Student: The target is a bacterial acyl-CoA hydrolase: MDQQSSDQAGQSASSKPLQVESKYVRETRCFKTSRVFPTDVNNHNTLFGGKLMSYIDDIASITASKLCRVDTVTASTDSVDFLYPINPTDSVTLESFVTWTGRSSMEIFVKVIREDLKTGEKRIAATAFLTFVAIGEDNHKVQVPTVIPETEEEKKLHETAPSRAAMRRQRREESKEFADYLTTEYPWE

The starting nanobody, numbered sequentially like the target, is: DVQLVESGGGLVQPGGSLRLSCAASGFISSIGAMGWFRQAPGKEREFIGGIDFRIDITYYAVSVKGRFTISRDNSKNTLYLQMNSLRPEDTAVYYCAASRYNIGADDDDNDYWGQGTLVTVSS

The two are predicted to dock like this:
Amino acid sequence: MDQQSSDQAGQSASSKPLQVESKYVRETRCFKTSRVFPTDVNNHNTLFGGKLMSYIDDIASITASKLCRVDTVTASTDSVDFLYPINPTDSVTLESFVTWTGRSSMEIFVKVIREDLKTGEKRIAATAFLTFVAIGEDNHKVQVPTVIPETEEEKKLHETAPSRAAMRRQRREESKEFADYLTTEYPWE
Amino acid sequence: DVQLVESGGGLVQPGGSLRLSCAASGFISSIGAMGWFRQAPGKEREFIGGIDFRIDITYYAVSVKGRFTISRDNSKNTLYLQMNSLRPEDTAVYYCAASRYNIGADDDDNDYWGQGTLVTVSS
Repeated sequence: MDQQSSDQAGQSASSKPLQVESKYVRETRCFKTSRVFPTDVNNHNTLFGGKLMSYIDDIASITASKLCRVDTVTASTDSVDFLYPINPTDSVTLESFVTWTGRSSMEIFVKVIREDLKTGEKRIAATAFLTFVAIGEDNHKVQVPTVIPETEEEKKLHETAPSRAAMRRQRREESKEFADYLTTEYPWE
Repeated sequence: DVQLVESGGGLVQPGGSLRLSCAASGFISSIGAMGWFRQAPGKEREFIGGIDFRIDITYYAVSVKGRFTISRDNSKNTLYLQMNSLRPEDTAVYYCAASRYNIGADDDDNDYWGQGTLVTVSS
């Protein structure tokens, strides 16, 4: 069903069928592999969570650009789950791809895999969901392509994405209400 | 222009079932996706599920997955919501929505809305 005839009954013969620009999820996929350096670890000899979050946001922004080819902004870091520590003897590989799109928004999943360089053992050390929004000229939201999942992992992430988006919207509204109670005055002013 | 008309709402007992219909008419060749939302009194509108017709993928909200089923009849341009194992918490006005592109969980993503049909789950 990738094309409609322009001669359908009851429609203008010159009408073009609705087309939705789409990309396969694999077209948005990015990888980054890094070694863990001594300057990047905390007092417990594990990778700083803040450094890992920076890696996550960086690779997600590239994934967003691969989908929409315009400027994007991070709308939210929806979740980051730290599942296993990352040690100086490890390498980390981040894998990033778009799971689902709204009209101008992109949900991006990042999977962080640590590998013990001495043993070759791999574990999922972290997962993250982020939301990016495509911004065109004059700071207008721009429609993005839809994504087509292919692997079973991609299909599951795609199918469940609208539920995550609905929860993000609810949380965003609650945060606006909470912000009404907050002050910008410091206690010493 | 596209028109959406929901039907099939009503009163049903807890544990019961109900089937909603959404008939699409007008310039329906422009519709790429359709879906269901609901709004309980005093709450925000909640995404229930939908179908992206271009890639034939069906979505479900976590709150209803396993209990609700979405299907369509292409010959009648009608979207169905089969609701099973109904709970008092499912009481809401149910809305059908359509988009020229893809069905979004955000209200702003959807181009057309029906007027809603009330479902009440009560003893």

Tutor: All structures here come from models, and the effects on binding are predicted from them, not measured.

Student: Evaluate p.Tyr101Phe/p.Asn102Tyr: better binder, worse binder, or equivalent?

Tutor: A far worse binder, as predicted. In the starting CDR3, Tyr101 rests against target Gln143, and Asn102 hydrogen-bonds to the backbone of target Thr101 and Gly102. The variant has no reliable pose, so its contacts are unknown.

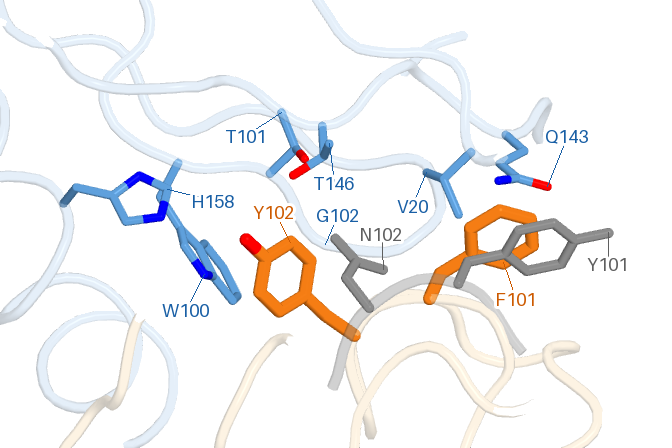
Mutations p.Tyr101Phe/p.Asn102Tyr on the earlier pose, with old side chains gray, new ones orange, and target residues, including Thr101, Gly102 and Gln143, blue. Here and below, any dashes link polar atoms that lie close in one sampled model; the text counts only contacts that most of the models share.

Student: I'm worried p.Ser30Met/p.Ala105Phe/p.Asp106Leu might wreck binding. Should I be?

Tutor: Yes, binding is predicted to worsen. Binder Ser30 grazes target Leu18, Ala105's backbone bonds to target Arg169, and Asp106 lies near target Arg169 and Arg172. Losing an acid beside arginines may hurt, but no dependable pose shows this.

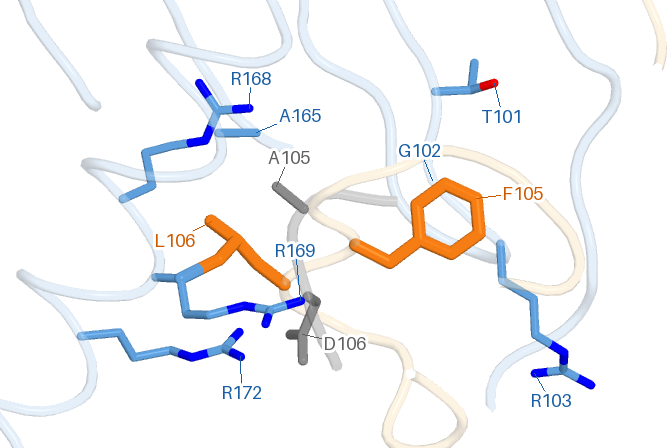
Mutations p.Ala105Phe/p.Asp106Leu near target Ala165, Arg169 and Arg172.

Student: True or false: p.Asn102His would outperform the incumbent, still the starting design.

Tutor: False, it is expected to underperform badly. No convincing pose emerges; perhaps a ring cannot reproduce the small amide's bonds to the target backbone.

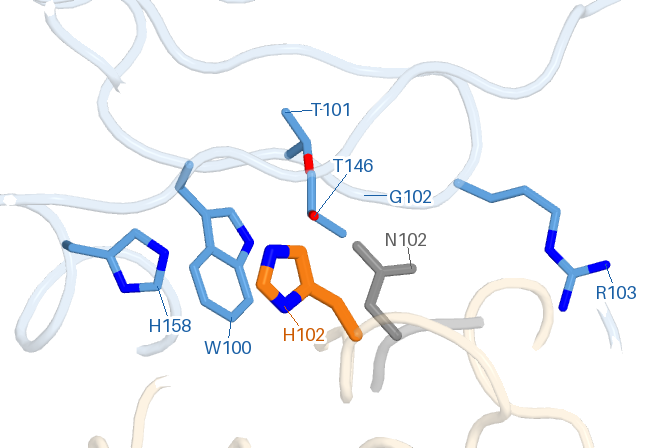
Mutation p.Asn102His beside target Trp100, Thr101 and Gly102.

Student: Choose one label for p.Tyr101Arg: beneficial, detrimental, or neutral.

Tutor: Strongly beneficial in the model, making this the incumbent. Arg101 keeps tyrosine's contact with target Gln143, adds Val20 and Thr146, and hydrogen-bonds to the backbone of Gly102 and Val144. Its long, donor-rich side chain plausibly suits those carbonyls. The pose also shifts, with binder Glu44 gaining a salt bridge to target Arg169 and binder Lys65 losing one to Glu159.

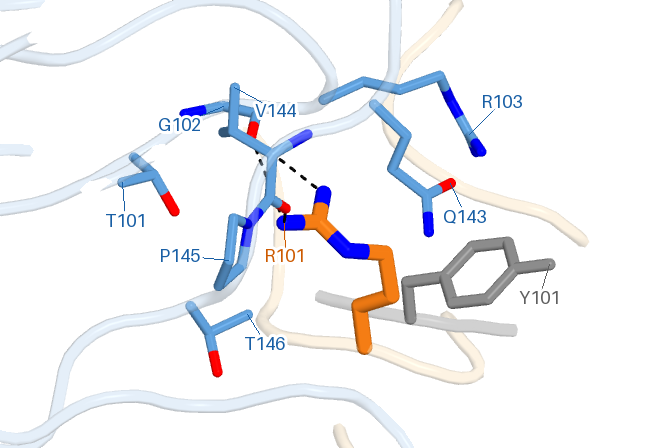
Mutation p.Tyr101Arg with target Gly102, Gln143, Val144 and Thr146.

Student: Is binding worse or better with p.Arg101Gly/p.Ala105Val?

Tutor: Better, by prediction, and both carry forward. Glycine gives up arginine's bonds, but Val105 nestles against target helix residues Pro162 and Ala165, which alanine only brushed. The backbones of binder Ser29 and Ile31 also gain bonds to target Gln19. Valine's packing may outweigh the loss, though neither mutation is isolated.

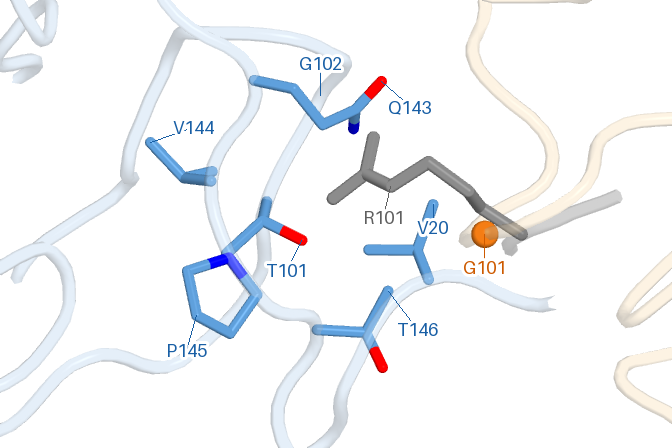
Mutation p.Arg101Gly near target Val20, Gln143 and Thr146.

Student: Predict the direction in which p.Ser30Thr/p.Arg100Met/p.Ile103Tyr shifts affinity.

Tutor: Downward; affinity likely drops sharply. Binder Ser30 touches target Leu18, Arg100 bonds to the backbone of target Leu18 and Val20, and Ile103 skims target Trp100. Methionine lacks arginine's donors, but without a trustworthy pose the cause stays open.

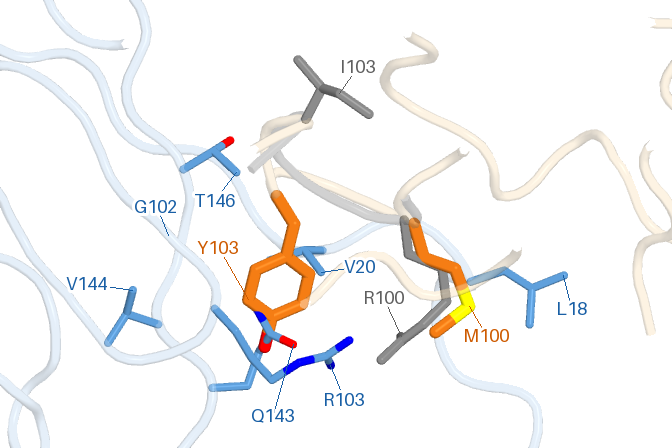
Mutations p.Arg100Met/p.Ile103Tyr on the earlier pose, near target Leu18 and Val20.

Student: Does p.Ser29Arg/p.Gly101Arg/p.Asp109Glu make a better, worse, or equivalent binder?

Tutor: A better predicted binder, and the new incumbent. Arg101 again bonds to the backbone of target Gly102 and Val144, while Glu109 preserves aspartate's bond to the backbone of target Arg103. Binder positions 29 and 31 release target Gln19, and Val105 adds target Ala166. The credit belongs to the set.

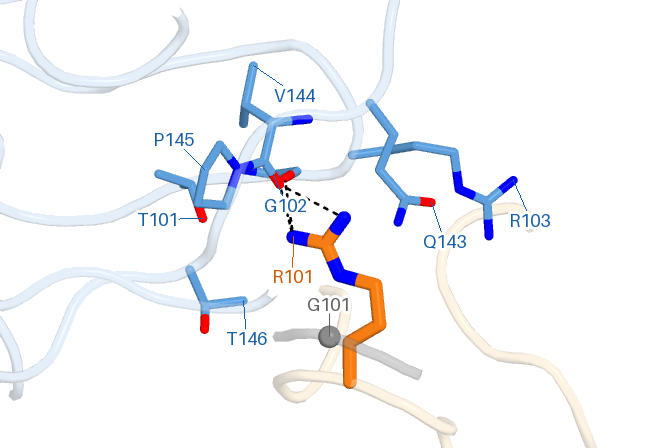
Mutation p.Gly101Arg beside target Gly102, Gln143 and Val144.

Student: Should I worry that p.Ile57Phe/p.Arg101Gln/p.Val105Gln might ruin binding?

Tutor: Yes, predicted binding worsens greatly, with no credible pose. Binder Ile57 lies against target Pro149, His158 and Glu159, where a ring might crowd. Glutamine may also be too short for Arg101's bonds and too polar for Val105's helix patch.

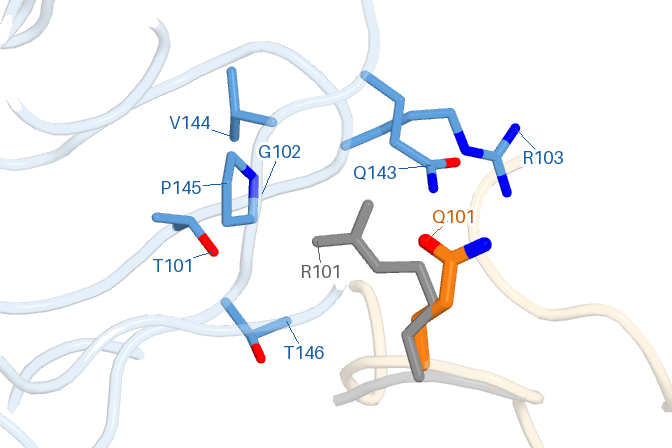
Mutation p.Arg101Gln on the earlier pose, near target Gly102 and Val144.

Student: True or false: p.Asn102Leu would beat the incumbent.

Tutor: False, it is predicted to fall far behind. Asn102 bonds to target Thr101's backbone and touches Thr146; leucine instead leans on target Trp100. Neighbouring Arg101 also loses its bond to target Gly102. Similar size apparently cannot replace the amide.

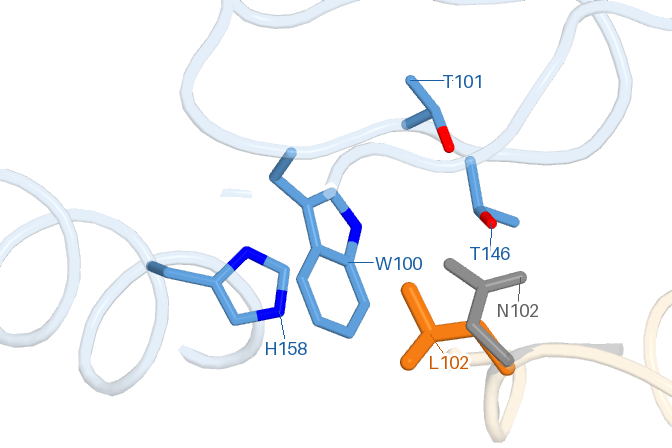
Mutation p.Asn102Leu among target Trp100, Thr101 and Thr146.

Student: Is p.Ile55Val/p.Arg101Tyr/p.Glu109Asp beneficial, detrimental, or neutral?

Tutor: Highly detrimental, as computed. Ile55 sits against target Ile148 and His158, whereas the shorter valine hardly reaches the target. Tyr101 still touches target Gln143 and Thr146 but lacks arginine's backbone bonds. Asp109 keeps the bond to target Arg103, so it seems the least likely culprit.

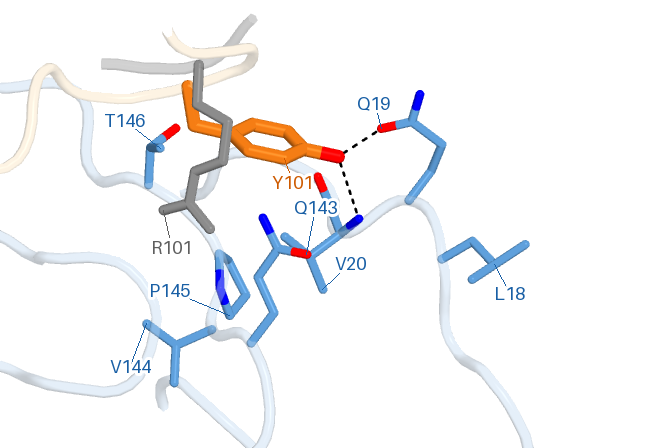
Mutation p.Arg101Tyr with target Val20, Gln143 and Thr146.

Student: Is binding worse or better with p.Ser99Asp/p.Asn110Phe?

Tutor: Much worse in the prediction, with no settled pose. Binder Ser99 has no steady target contact and Asn110 only grazes target Arg103, so the contacts don't explain this.

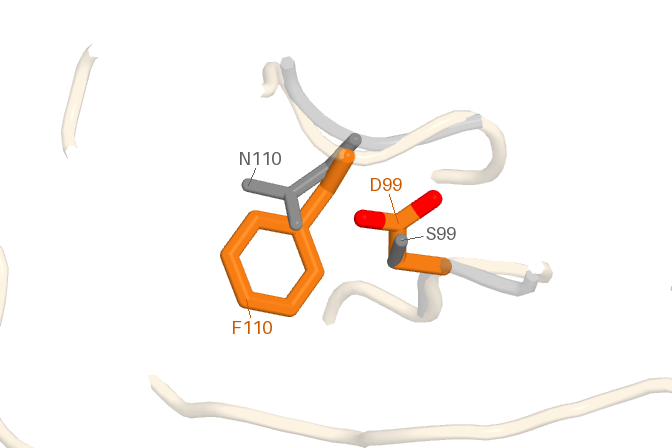
Mutations p.Ser99Asp/p.Asn110Phe on the earlier pose, with no target residue close enough to draw.

Student: Which way does p.Tyr59Phe shift affinity?

Tutor: Downward; affinity is expected to drop. In CDR2, phenylalanine still covers target His158, Glu159 and Pro162, but loses tyrosine's hydrogen bond to His158 and contact with Trp100. Binder Ile57 also slips off target Pro149 and His158, suggesting the hydroxyl helps seat this region.

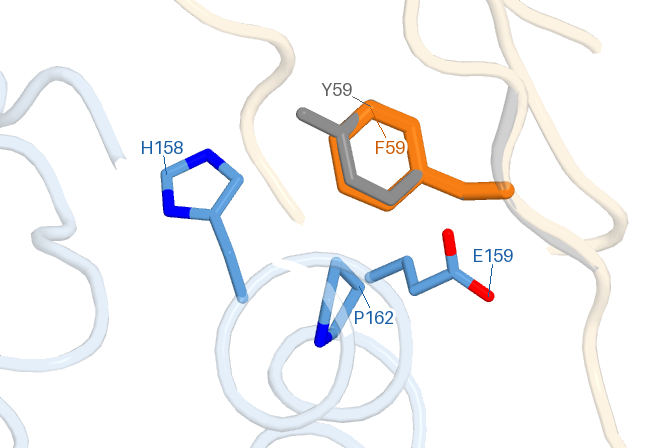
Mutation p.Tyr59Phe by target His158, Glu159 and Pro162, with the old binder on the new pose.

Student: Evaluate p.Ile103Val/p.Asp111Lys: better, worse, or equivalent?

Tutor: Far worse, by prediction. Either side chain at binder position 103 merely skims target Trp100. Lys111 loses aspartate's faint contact with target Arg103, possibly through repulsion. Indirect effects may matter too: binder Ile55 and Ile57 leave target His158, and Arg101 loses its bond to target Gly102.

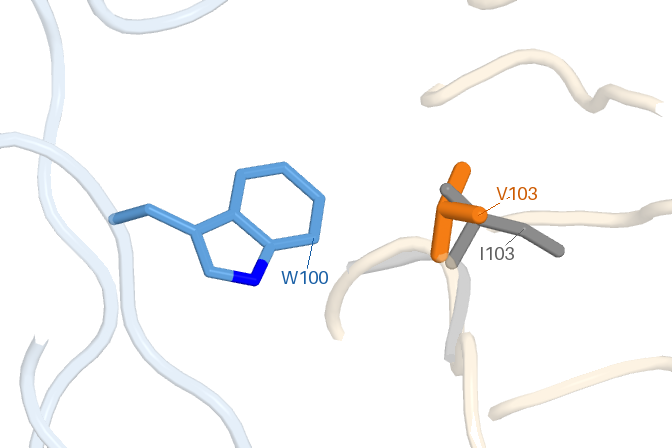
Mutation p.Ile103Val beside target Trp100.

Student: I'm worried about p.Asn102Asp/p.Glu109Ala/p.Asp111Thr. Should I be?

Tutor: Yes, modelled binding deteriorates severely, and the variant cannot be placed reliably. The mutations replace the side chains bonding to the backbone of target Thr101 and Arg103, plus an acid near Arg103. Their effects cannot be separated here.

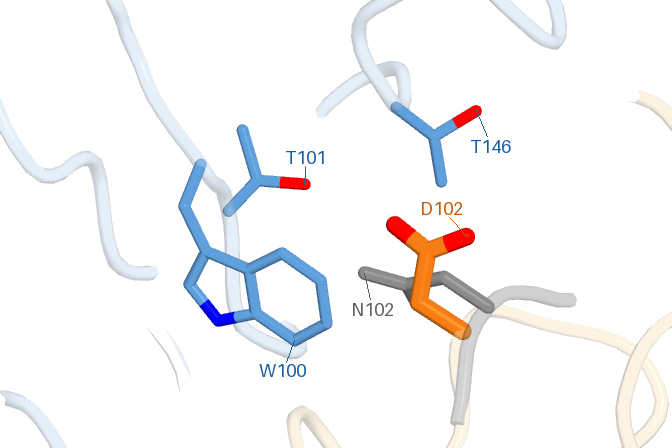
Mutation p.Asn102Asp on the earlier pose, near target Trp100, Thr101 and Thr146.

Student: True or false: p.Arg101Gln/p.Ile103Phe/p.Asp111Trp would outperform the incumbent.

Tutor: False, it is predicted to do far worse, in a different pose. Gln101 meets target Arg103 instead of bonding to Gly102 and Val144. Phe103 makes only glancing contacts, as isoleucine did, and binder position 111 moves from near target Arg103 onto Arg169. The new packing seemingly cannot repay the lost bonds.

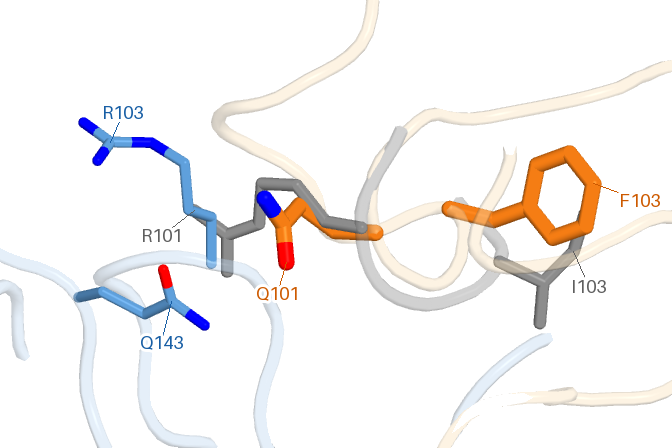
Mutations p.Arg101Gln/p.Ile103Phe near target Arg103 and Gln143, with the old binder on the new pose.

Student: Label p.Arg101Tyr/p.Asp106Leu: beneficial, detrimental, or neutral.

Tutor: Very detrimental in the model, with no secure pose. The pair removes the arginine that bonds to the target backbone and the aspartate that forms a salt bridge with target Arg169. Both losses may contribute.

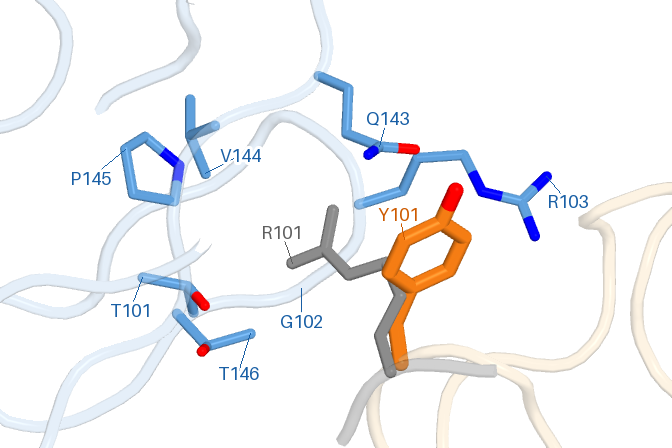
Mutation p.Arg101Tyr on the earlier pose, beside target Gly102, Gln143 and Val144.

Student: Is binding worse or better with p.Asn102Asp alone?

Tutor: Far worse, as predicted. Aspartate touches target Trp100 and Thr146 but loses the bond to Thr101's backbone, and binder Ile55 and Ile57 shed packing. Aspartate matches asparagine's shape without its side-chain donor, suggesting this site needs a precisely placed one.

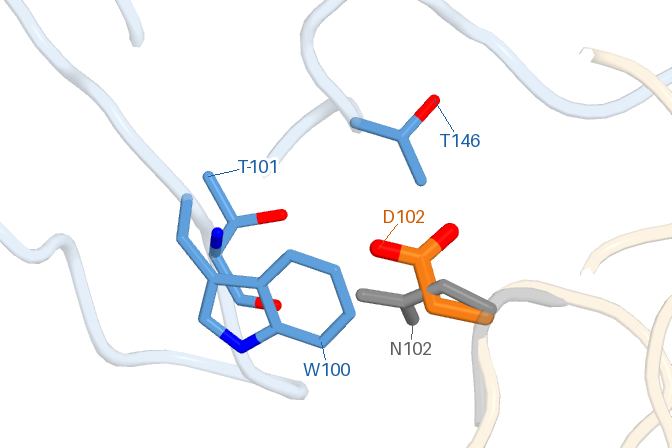
Mutation p.Asn102Asp by target Trp100, Thr101 and Thr146, with the old binder on the new pose.

Student: Which design comes out best?

Tutor: The one carrying p.Ser29Arg/p.Tyr101Arg/p.Ala105Val/p.Asp109Glu, with a confidently modelled interface and far better predicted binding than the start: DVQLVESGGGLVQPGGSLRLSCAASGFIRSIGAMGWFRQAPGKEREFIGGIDFRIDITYYAVSVKGRFTISRDNSKNTLYLQMNSLRPEDTAVYYCAASRRNIGVDDDENDYWGQGTLVTVSS

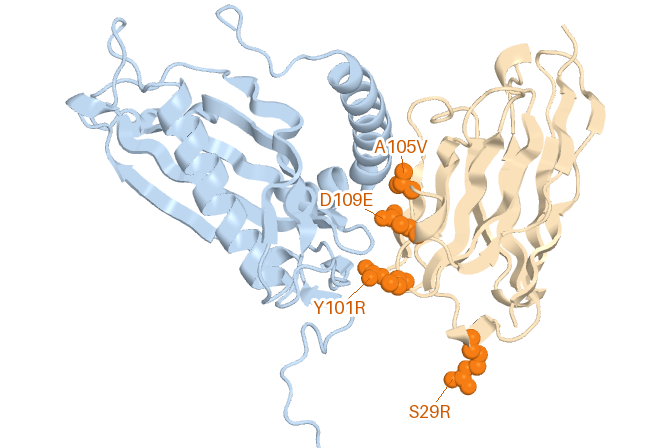
The final complex, with the target pale blue, the binder pale orange, and side chains differing from the start as orange spheres.

Student: What does this target want from a binder?

Tutor: The predictions favor a CDR3 that hydrogen-bonds to the target's backbone, through Arg101, Asn102 and an acid at 109. Arginine clearly beats tyrosine at 101, although glycine is tolerated alongside Val105. Against the target's helical surface, they favor binder Tyr59 with its hydroxyl. Less certainly, because these change only in combinations, they favor hydrophobic Ile55, Ile57 and Val105, and Asp106 facing target Arg169.

They argue against histidine, leucine or aspartate at binder position 102, phenylalanine at 59, and combinations that strip CDR3 of acids near the target's arginines or add bulky aromatics to it.